The target is a DUF3572 domain-containing protein from Rhizobiaceae. Its site is a mostly helical surface that mixes hydrophobic and acidic side chains, and the binder is an antibody Fv.

Target sequence: MENRHIHQDAEATAVAVLGWLASEPDMLSRFLALSGVRPDQMRQAVNDPGFLAGMLDFLMAHEPTLMAFCAATGTKPETVMAAAQRYSQPTLGSGEI

Starting design: VH: EVQLVQSGAEVKKPGASVKVSCKASGYTLTDYGMHWVRQAPGQGLEWIGYIRLSLGLTTYRRKFQGRVTMTADTSTSTVYMELSSLRSEDTAVYYCARENYDDSSINRIAYWGQGTLVTVSS VL: DVQVTQSPSSLSASVGDRVTITCRSSQSIRSFARHNLFSWYLHKPGKAPQLLIYEVSNRASGVPDRFSGSGSGTDFTLTISSLQPEDFATYYCQQLRAFIATFGQGTKVEIK

Here is the predicted structure of the unmutated complex.
Amino acid sequence: MENRHIHQDAEATAVAVLGWLASEPDMLSRFLALSGVRPDQMRQAVNDPGFLAGMLDFLMAHEPTLMAFCAATGTKPETVMAAAQRYSQPTLGSGEI
Amino acid sequence: EVQLVQSGAEVKKPGASVKVSCKASGYTLTDYGMHWVRQAPGQGLEWIGYIRLSLGLTTYRRKFQGRVTMTADTSTSTVYMELSSLRSEDTAVYYCARENYDDSSINRIAYWGQGTLVTVSS
Amino acid sequence: DVQVTQSPSSLSASVGDRVTITCRSSQSIRSFARHNLFSWYLHKPGKAPQLLIYEVSNRASGVPDRFSGSGSGTDFTLTISSLQPEDFATYYCQQLRAFIATFGQGTKVEIK
């Protein structure tokens, strides 16, 4: 029962991170530089669970970006961690891209 | 200079618990998380878990869930790993290892303690 | 969980040889082909492990430039271009994801 709320929270969290990156030029530039993601890959990202999983893993691996997101949106770091873990499970965040 | 100094060797009986300490110096303990890794005789490195005080996070490898607890004491700049219900296959050298990153680099495990031998035997 | 398979498990080499060690991750991060939390460590008996390479190809401070890393997707390589006497050790690759570290089985590099 509680896992169903984690499913919805994880997707909402991932979409919020993507929207935040898209709206923050300095953070987007840092993300692209550190991740190696091409700008054209970002346009389809909302519909790509493999991309969203990798994006969350990047935040967990780069605390300055994680904390900037959390401060800007009021999201707790624990929520982002839970989303990253949920996306690492085979049914949601498998690396199909 | 970052230094991680671990507690001394331990000899334990099966079913007991062990608590290994890792005293950190050269930085503020809450600024970085700490990993624990072990190496059993003749085996490779095996990750046990991670603690991050500033984020209120602990994460354990699934096989250690329920037997391992990681804690810290900021007043002594010390991280602890306690492993319970010890078995002979828990005989290993246990390492604490600090993560590192900055604005222009992503996370990696960078600094290691000297290791603590834990021997489990009857 | 991520599995990392390292090969070979051991090798014998002479000083001056070029040595290549490979790792394969069971989990592809294809959308982030250059973004990788993939590291290499050197470990000698009685000493703590030492970070050699992080982020696939970045040498850690003080690591000689005969050590290089490469790779993308699921496949990663450590190369020692000219083996030195101090390089006889066990090498581990390691992938880090969401604070979870996964080590390869190790490659023991022995003197021939």
């Amino acid at each position: 029962m509680e896992n169903r709320h984690i499913h919805q929270d994880a997707e909402a969290t991932a979409v919020a991170v993507l929207g935040w990156l898209a709206s923050e030029p300095d953070m987007l530039s840092r993300f692209l530089a550190l991740s190696g993601v091409r700008p054209d890959q970002m346009r389809q990202a909302v519909n790509d669970p493999g991309f969203l999983a990798g994006m969350l893993d990047f935040l967990m691996a780069h605390e300055p970006t994680l904390m900037a997101f959390c401060a800007a949106t009021g999201t707790k770091p624990e929520t982002v961690m839970a989303a990253a873990q949920r996306y690492s499970q085979p049914t949601l965040g498998s690396g199909e891209i | 200079e970052v230094q991680l100094v671990q507690s001394g060797a331990e000899v334990k009986k099966p079913g007991a618990s062990v608590k290994v300490s890792c005293k950190a110096s050269g930085y503020t303990l809450t600024d970085y998380g700490m990993h624990w890794v072990r190496q059993a005789p003749g085996q490779g490195l095996e990750w046990i878990g991670y603690i991050r005080l500033s984020l209120g996070l602990t994460t354990y490898r699934r096989k250690f869930q329920g037997r391992v607890t990681m804690t810290a004491d900021t007043s002594t700049s010390t991280v602890y790993m306690e492993l319970s219900s010890l078995r002979s296959e828990d005989t290993a050298v246990y390492y604490c290892a600090r993560e590192n990153y900055d604005d222009s680099s992503i996370n990696r495990i960078a600094y290691w303690g000297q290791g603590t031998l834990v021997t489990v035997s009857s | 969980d991520v599995q990392v398979t390292q090969s070979p498990s051991s090798l014998s080499a002479s000083v001056g040889d070029r040595v290549t060690i490979t790792c394969r991750s069971s989990q592809s991060i294809r959308s982030f082909a250059r973004h990788n939390l993939f590291s290499w460590y050197l470990h000698k008996p009685g000493k703590a492990p030492q970070l050699l390479i992080y982020e696939v190809s970045n040498r850690a401070s003080g690591v000689p430039d005969r050590f290089s890393g490469s790779g993308s997707g699921t496949d990663f390589t450590l190369t020692i271009s000219s083996l030195q006497p101090e390089d006889f050790a066990t090498y581990y690759c390691q992938q880090l994801r969401a604070f979870i570290a996964t080590f390869g089985q190790g490659t023991k590099v022995e003197i021939k």

All structures and outcomes here are computed, with a model's assessment of the interface standing in for measurement. Numbering is sequential along each chain, not by an antibody scheme. Each variant is made from, and compared with, the running best, initially the starting design.

Problem: How does heavy-chain S105R, in CDR-H3, fare?

Solution: It ranks worse. The serine only grazes target Leu34 and His62. The arginine variant cannot be placed reliably, so its contacts offer no explanation.

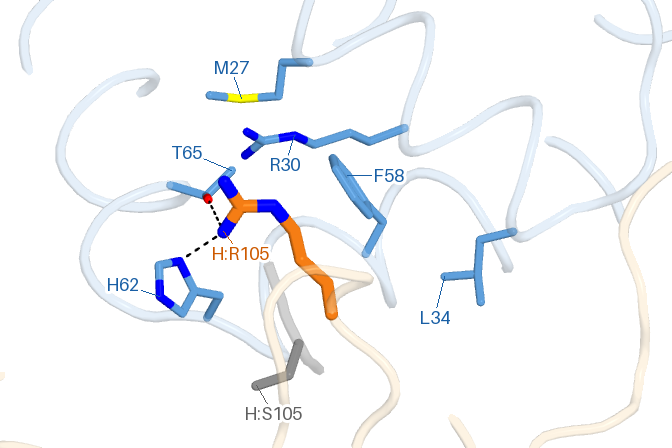
Heavy-chain S105R near target Arg30, Leu34 and His62, with the old side chain gray, the new one orange and target residues blue. The close-ups each come from a single predicted structure, whose polar contacts are dashed; the discussion ignores those that don't recur across predictions.

Problem: What about heavy-chain S105Q at the same position?

Solution: Predicted affinity falls, and the pose is again uncertain. Since both a charged and a neutral long side chain lose to serine, the position may need a small residue.

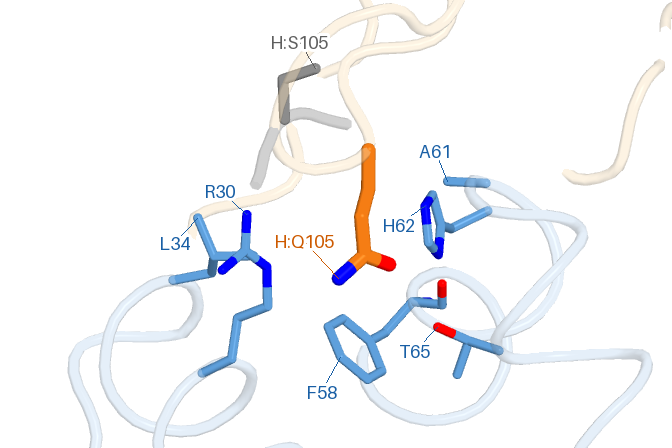
Heavy-chain S105Q near target Leu34, Phe58 and His62.

Problem: What does light-chain R34G do in CDR-L1?

Solution: The calculation disfavors it. The arginine only brushes target Ser35, and the variant has no dependable pose. Glycine may loosen the loop, but the contacts cannot confirm this.

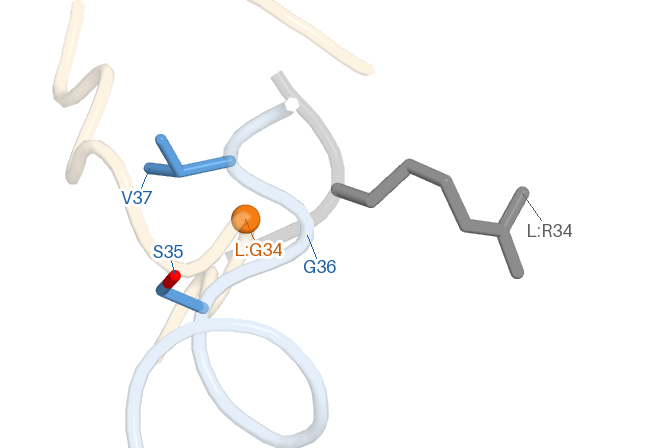
Light-chain R34G, laid onto the earlier pose, near target Ser35, Gly36 and Val37.

Problem: How does heavy-chain D103F, in CDR-H3, compare?

Solution: It ranks about the same and is not kept. The backbone hydrogen bond to target His62 survives, and the ring adds packing against target Arg30 and Pro64. The pose shifts, however, and light-chain Arg30 leaves target Ile97, perhaps offsetting the gain.

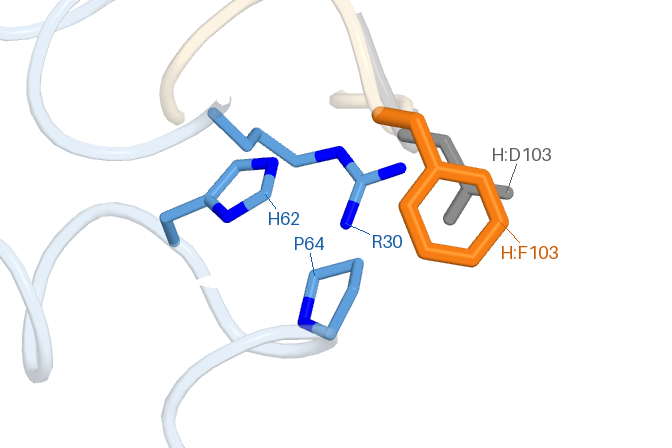
Heavy-chain D103F with target Arg30, His62 and Pro64.

Problem: What follows from heavy-chain L55R in CDR-H2 together with light-chain Q27N in CDR-L1?

Solution: The variant is predicted to bind more weakly. Beforehand, the leucine rests on target Pro77, while the glutamine has no consistent partner. A charge may suit that nonpolar contact poorly, but the new pose is uncertain and neither mutation is tested alone.

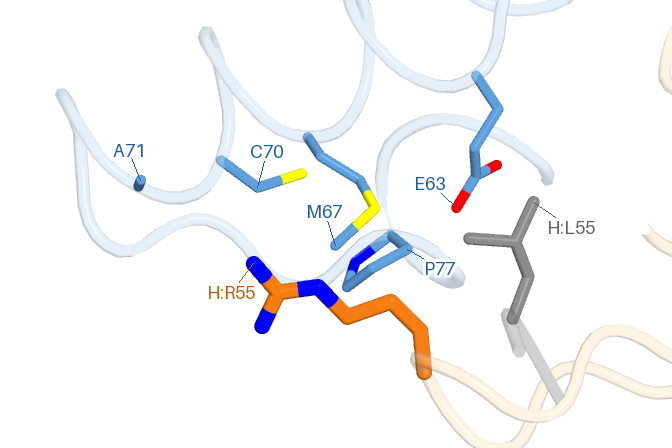
Heavy-chain L55R near target Glu63, Met67 and Pro77.

Problem: How does light-chain R97K, in CDR-L3, rank?

Solution: It comes out level, and arginine stays. The salt bridge to target Asp57 dwindles to a glancing contact, and light-chain Arg30 loses target Ile97. Neither interaction seems decisive in this design.

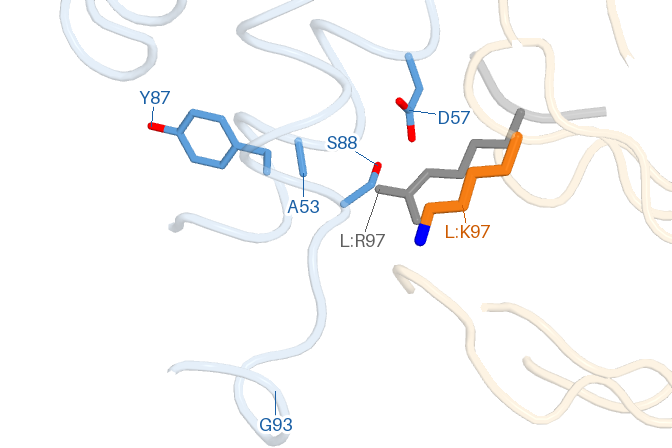
Light-chain R97K near target Asp57, Tyr87 and Ser88.

Problem: What happens with heavy-chain R52L in CDR-H2 plus heavy-chain I106L in CDR-H3?

Solution: Predicted affinity rises sharply, and this becomes the running best. Heavy-chain position 52 trades a salt bridge with target Glu63 for packing against it. Heavy-chain Leu106 keeps the isoleucine's contacts with target Phe58 and His62 and also reaches Leu34 and Ala61, so its shape may fit this largely hydrophobic patch better.

The pose shifts too. Heavy-chain Tyr50 gains a hydrogen bond to target Glu63, and heavy-chain Leu55 meets target Leu66 and Met67. Heavy-chain Asp103 loses its bond to target His62, and light-chain Arg30 leaves target Ile97. This comparison cannot divide the credit between the mutations.

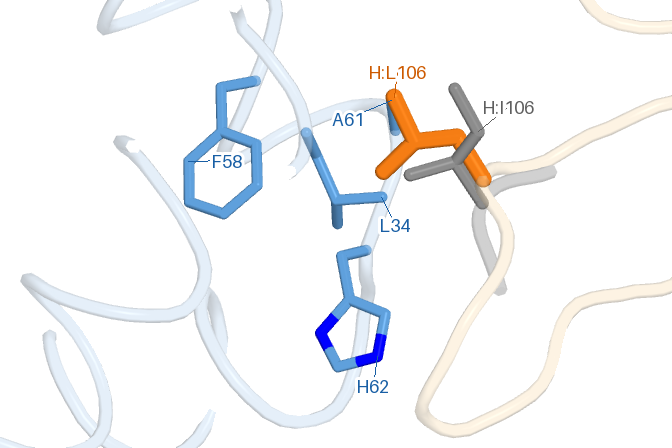
Heavy-chain I106L with target Leu34, Phe58, Ala61 and His62.

Problem: What is the effect of light-chain F99H in CDR-L3?

Solution: Predicted affinity is essentially unchanged, and the mutation is not kept. Phenylalanine lies against target Met60, Glu63 and Met81. Histidine still packs against Met60 and hydrogen-bonds to its backbone and to Glu63, so polar contacts may compensate for lost packing. Elsewhere, light-chain Arg34 forms a salt bridge with target Asp57 as light-chain Arg97 loses its packing there.

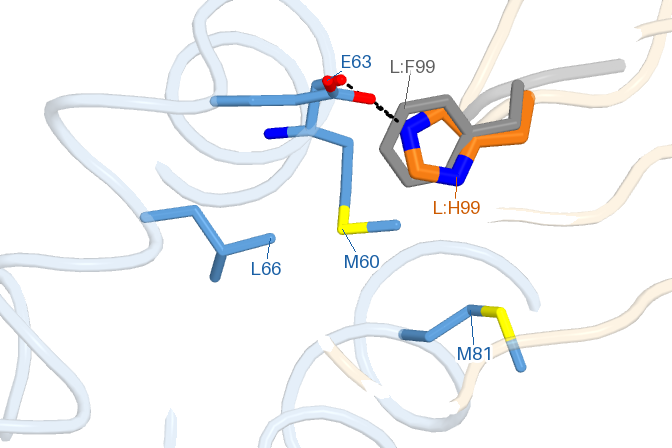
Light-chain F99H with target Met60, Glu63 and Met81.

Problem: And light-chain F99M at that position?

Solution: It ranks better and becomes the running best. Of the ring's partners, methionine keeps only target Met60. Heavy-chain Thr59, however, now meets target Met81, and the backbone of light-chain Ala98 bonds to target Asp57. Light-chain Arg97 and Ala98 give up packing on target Asp57 and Met60, respectively. A flexible side chain may let its neighbours settle in a way neither ring allows.

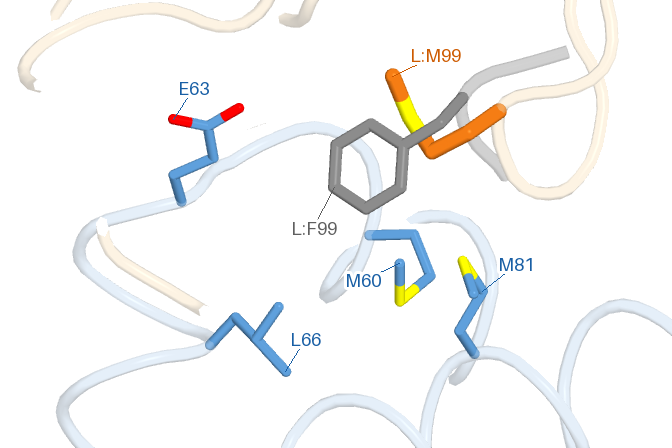
Light-chain F99M with target Met60, Glu63 and Met81.

Problem: How does heavy-chain E99Y, in CDR-H3, fare?

Solution: It is predicted to bind far more weakly. The glutamate sits near the like charge of target Glu63, whereas tyrosine packs against target Ala61 and bonds to its backbone. That looks attractive locally, but the pose shifts: heavy-chain Tyr101 loses its hold on target Glu63, and heavy-chain Asp102 its backbone bond to target His62. The bulky ring probably disturbs the loop.

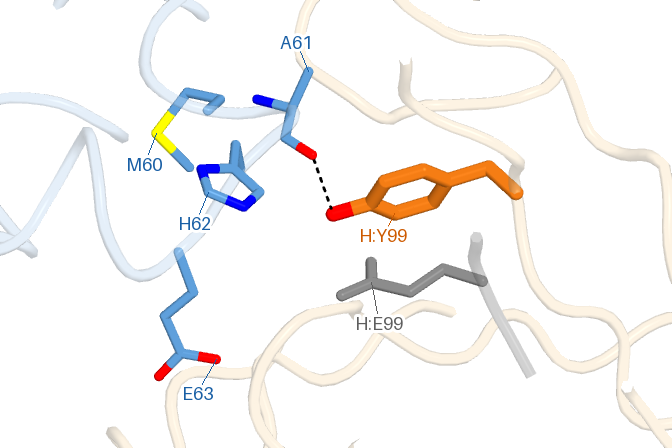
Heavy-chain E99Y with target Ala61, His62 and Glu63.

Problem: What does light-chain F32V do in CDR-L1?

Solution: The ranking hardly moves, and phenylalanine stays. The ring touches target Val37, Gln41 and Phe51, while valine reaches only Gln41. The extra packing apparently contributes little.

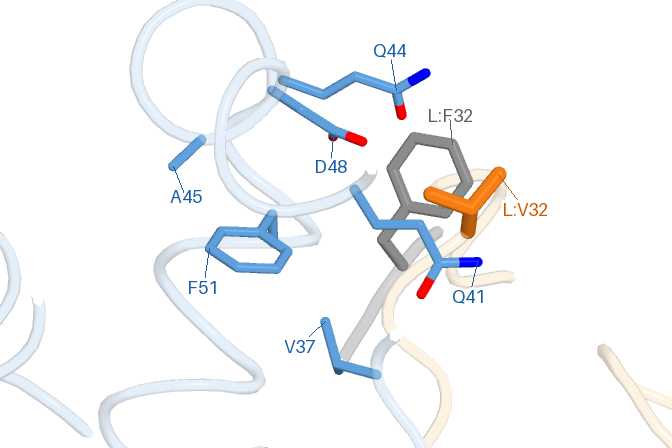
Light-chain F32V near target Val37, Gln41 and Phe51.

Problem: How does heavy-chain Y101R, in CDR-H3, compare?

Solution: The calculation has no clear preference, so tyrosine remains. Its hydrogen bond to target Glu63 becomes a salt bridge, and arginine keeps contact with target Pro64 while adding His62. Heavy-chain Ser54 replaces heavy-chain Tyr50 in bonding to target Glu63. The two arrangements seem to serve the carboxylate similarly.

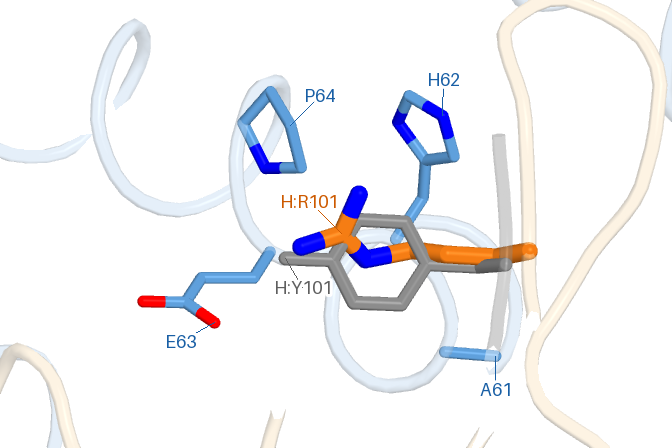
Heavy-chain Y101R with target His62, Glu63 and Pro64.

Problem: What follows from heavy-chain T59I in CDR-H2 together with light-chain L37W in CDR-L1?

Solution: The variant is far inferior by the score. Isoleucine keeps the contact with target Met81 but lacks threonine's hydroxyl, and the hydrogen bond to target Gln85 goes. Tryptophan presses on target Asp57 and Ala61, where leucine only skims Ala61. Bonds from heavy-chain Tyr50 to target Glu63 and from light-chain Ala98 to target Gln85 also disappear. Lost polarity, added bulk or both could be responsible.

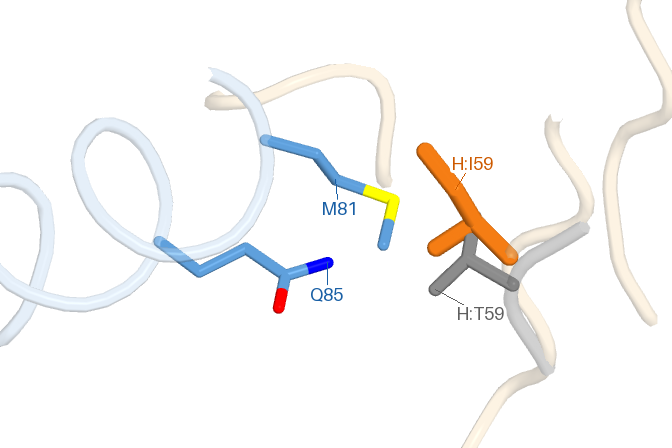
Heavy-chain T59I with target Met81 and Gln85.

Problem: What happens with heavy-chain Y101E in CDR-H3 plus light-chain I100L in CDR-L3?

Solution: Predicted affinity falls. Glutamate keeps none of the tyrosine's contacts with target Glu63 and Pro64, while leucine, like isoleucine, lies against target Gln85. The pose shifts, and heavy-chain Asp102 loses its bond to target His62. Repulsion from Glu63 would fit the tolerance of arginine at this heavy-chain position, though the mutations are not separated.

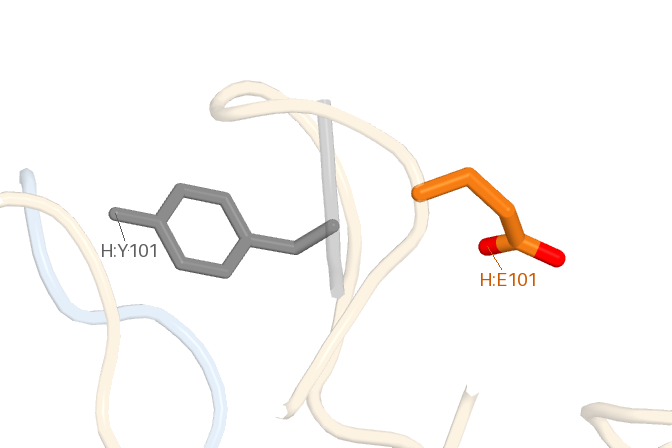
Heavy-chain Y101E, with the old binder laid onto the new pose and no target residue close enough to draw.

Problem: How does heavy-chain D31Y, in CDR-H1, rank?

Solution: It roughly ties with the running best and is not kept. Both side chains make only marginal contact with target Glu63, which suggests a peripheral position.

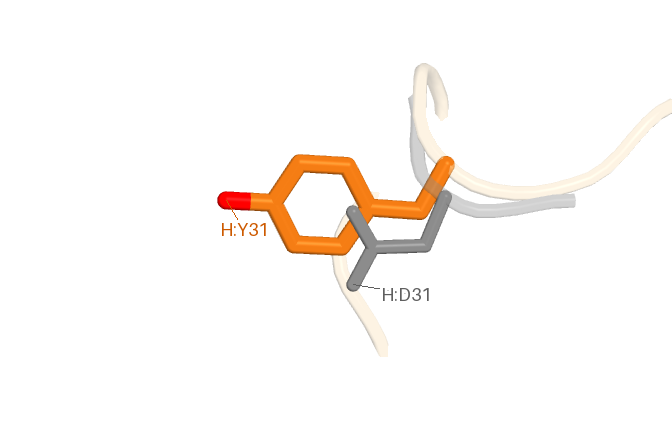
Heavy-chain D31Y, with no target residue close enough to draw.

Problem: What is the effect of light-chain I100M in CDR-L3?

Solution: Predicted binding holds steady, and isoleucine stays. Both residues lean on target Gln85, a contact that either hydrophobic shape seems able to supply.

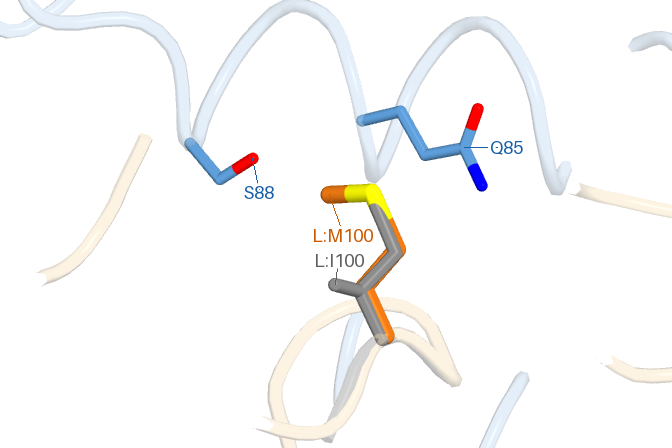
Light-chain I100M with target Gln85 and Ser88.

Problem: What does heavy-chain S104G do in CDR-H3?

Solution: It is disfavored by the calculation. The serine's faint contact with target Leu34 vanishes, and heavy-chain Tyr101 loses its hydrogen bond to target Glu63 while gaining packing against His62. Glycine's flexibility may leave the loop less well organized.

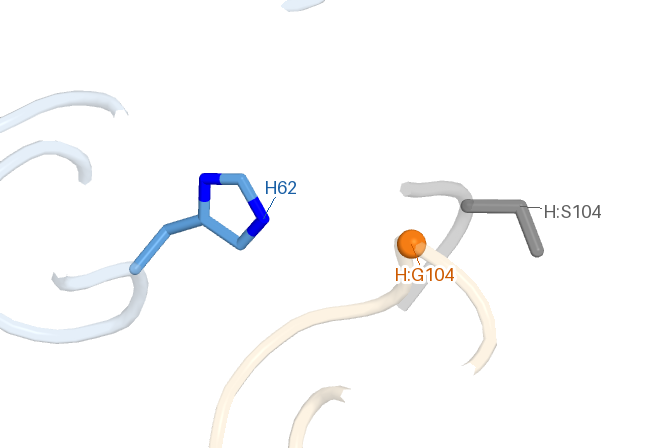
Heavy-chain S104G near target His62, with the old binder laid onto the new pose.

Problem: How does heavy-chain L52R, in CDR-H2, fare?

Solution: It is predicted to bind more tightly and becomes the running best. The restored arginine replaces packing on target Glu63 with a salt bridge. That pairing apparently outweighs the loss of heavy-chain Tyr50's bond to Glu63 and heavy-chain Leu55's contact with target Leu66. It also hints that the earlier double mutation gained despite R52L, although the background now differs.

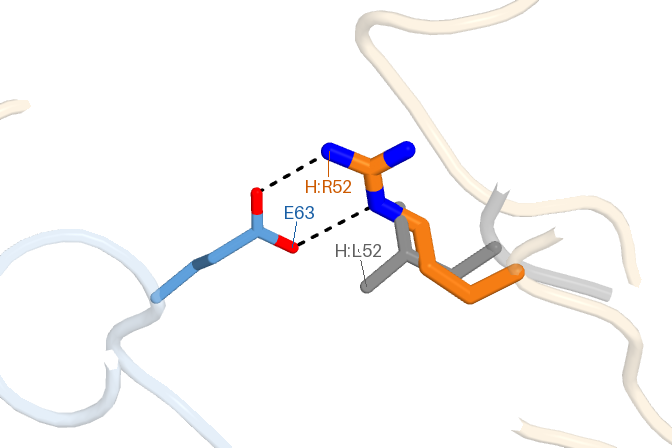
Heavy-chain L52R with target Glu63.

This variant is the overall best. It differs from the start by heavy-chain I106L and light-chain F99M, ranks far better, and has a confidently predicted interface.

Final design: VH: EVQLVQSGAEVKKPGASVKVSCKASGYTLTDYGMHWVRQAPGQGLEWIGYIRLSLGLTTYRRKFQGRVTMTADTSTSTVYMELSSLRSEDTAVYYCARENYDDSSLNRIAYWGQGTLVTVSS VL: DVQVTQSPSSLSASVGDRVTITCRSSQSIRSFARHNLFSWYLHKPGKAPQLLIYEVSNRASGVPDRFSGSGSGTDFTLTISSLQPEDFATYYCQQLRAMIATFGQGTKVEIK

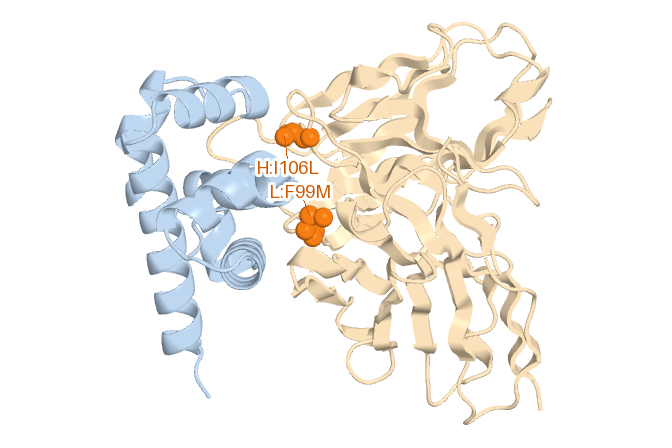
The final complex, with the target pale blue, the binder pale orange, and heavy-chain I106L and light-chain F99M as orange spheres.

The predictions favor a binder organized around the target stretch from Met60 to Pro64. Target Glu63 is best served by positive charge and hydrogen-bond donors: arginine at heavy-chain 52, and tyrosine or arginine at heavy-chain 101. The backbones of heavy-chain Asp102 and Asp103 hold target His62, and that of heavy-chain Asn107 holds target Ala61.

Around this polar centre, the favored design has aliphatic side chains: leucine at heavy-chain 106 against target Leu34 and Phe58, methionine at light-chain 99 against target Met60, and heavy-chain Leu55 and Leu57 across target Met67, Pro77 and Met81. Heavy-chain Thr59 and the light-chain Ala98 backbone bond to target Gln85, while light-chain Arg34 and Arg97 pair with target Asp57. Heavy-chain 31 and 103 and light-chain 32, 97 and 100 tolerate the single mutations tried.

The predictions argue against long side chains at heavy-chain 105, glycine at heavy-chain 104 or light-chain 34, and tyrosine at heavy-chain 99, even though it removes a like charge. Paired mutations give less certain warnings against arginine at heavy-chain 55, glutamate at heavy-chain 101, and isoleucine at heavy-chain 59 with tryptophan at light-chain 37.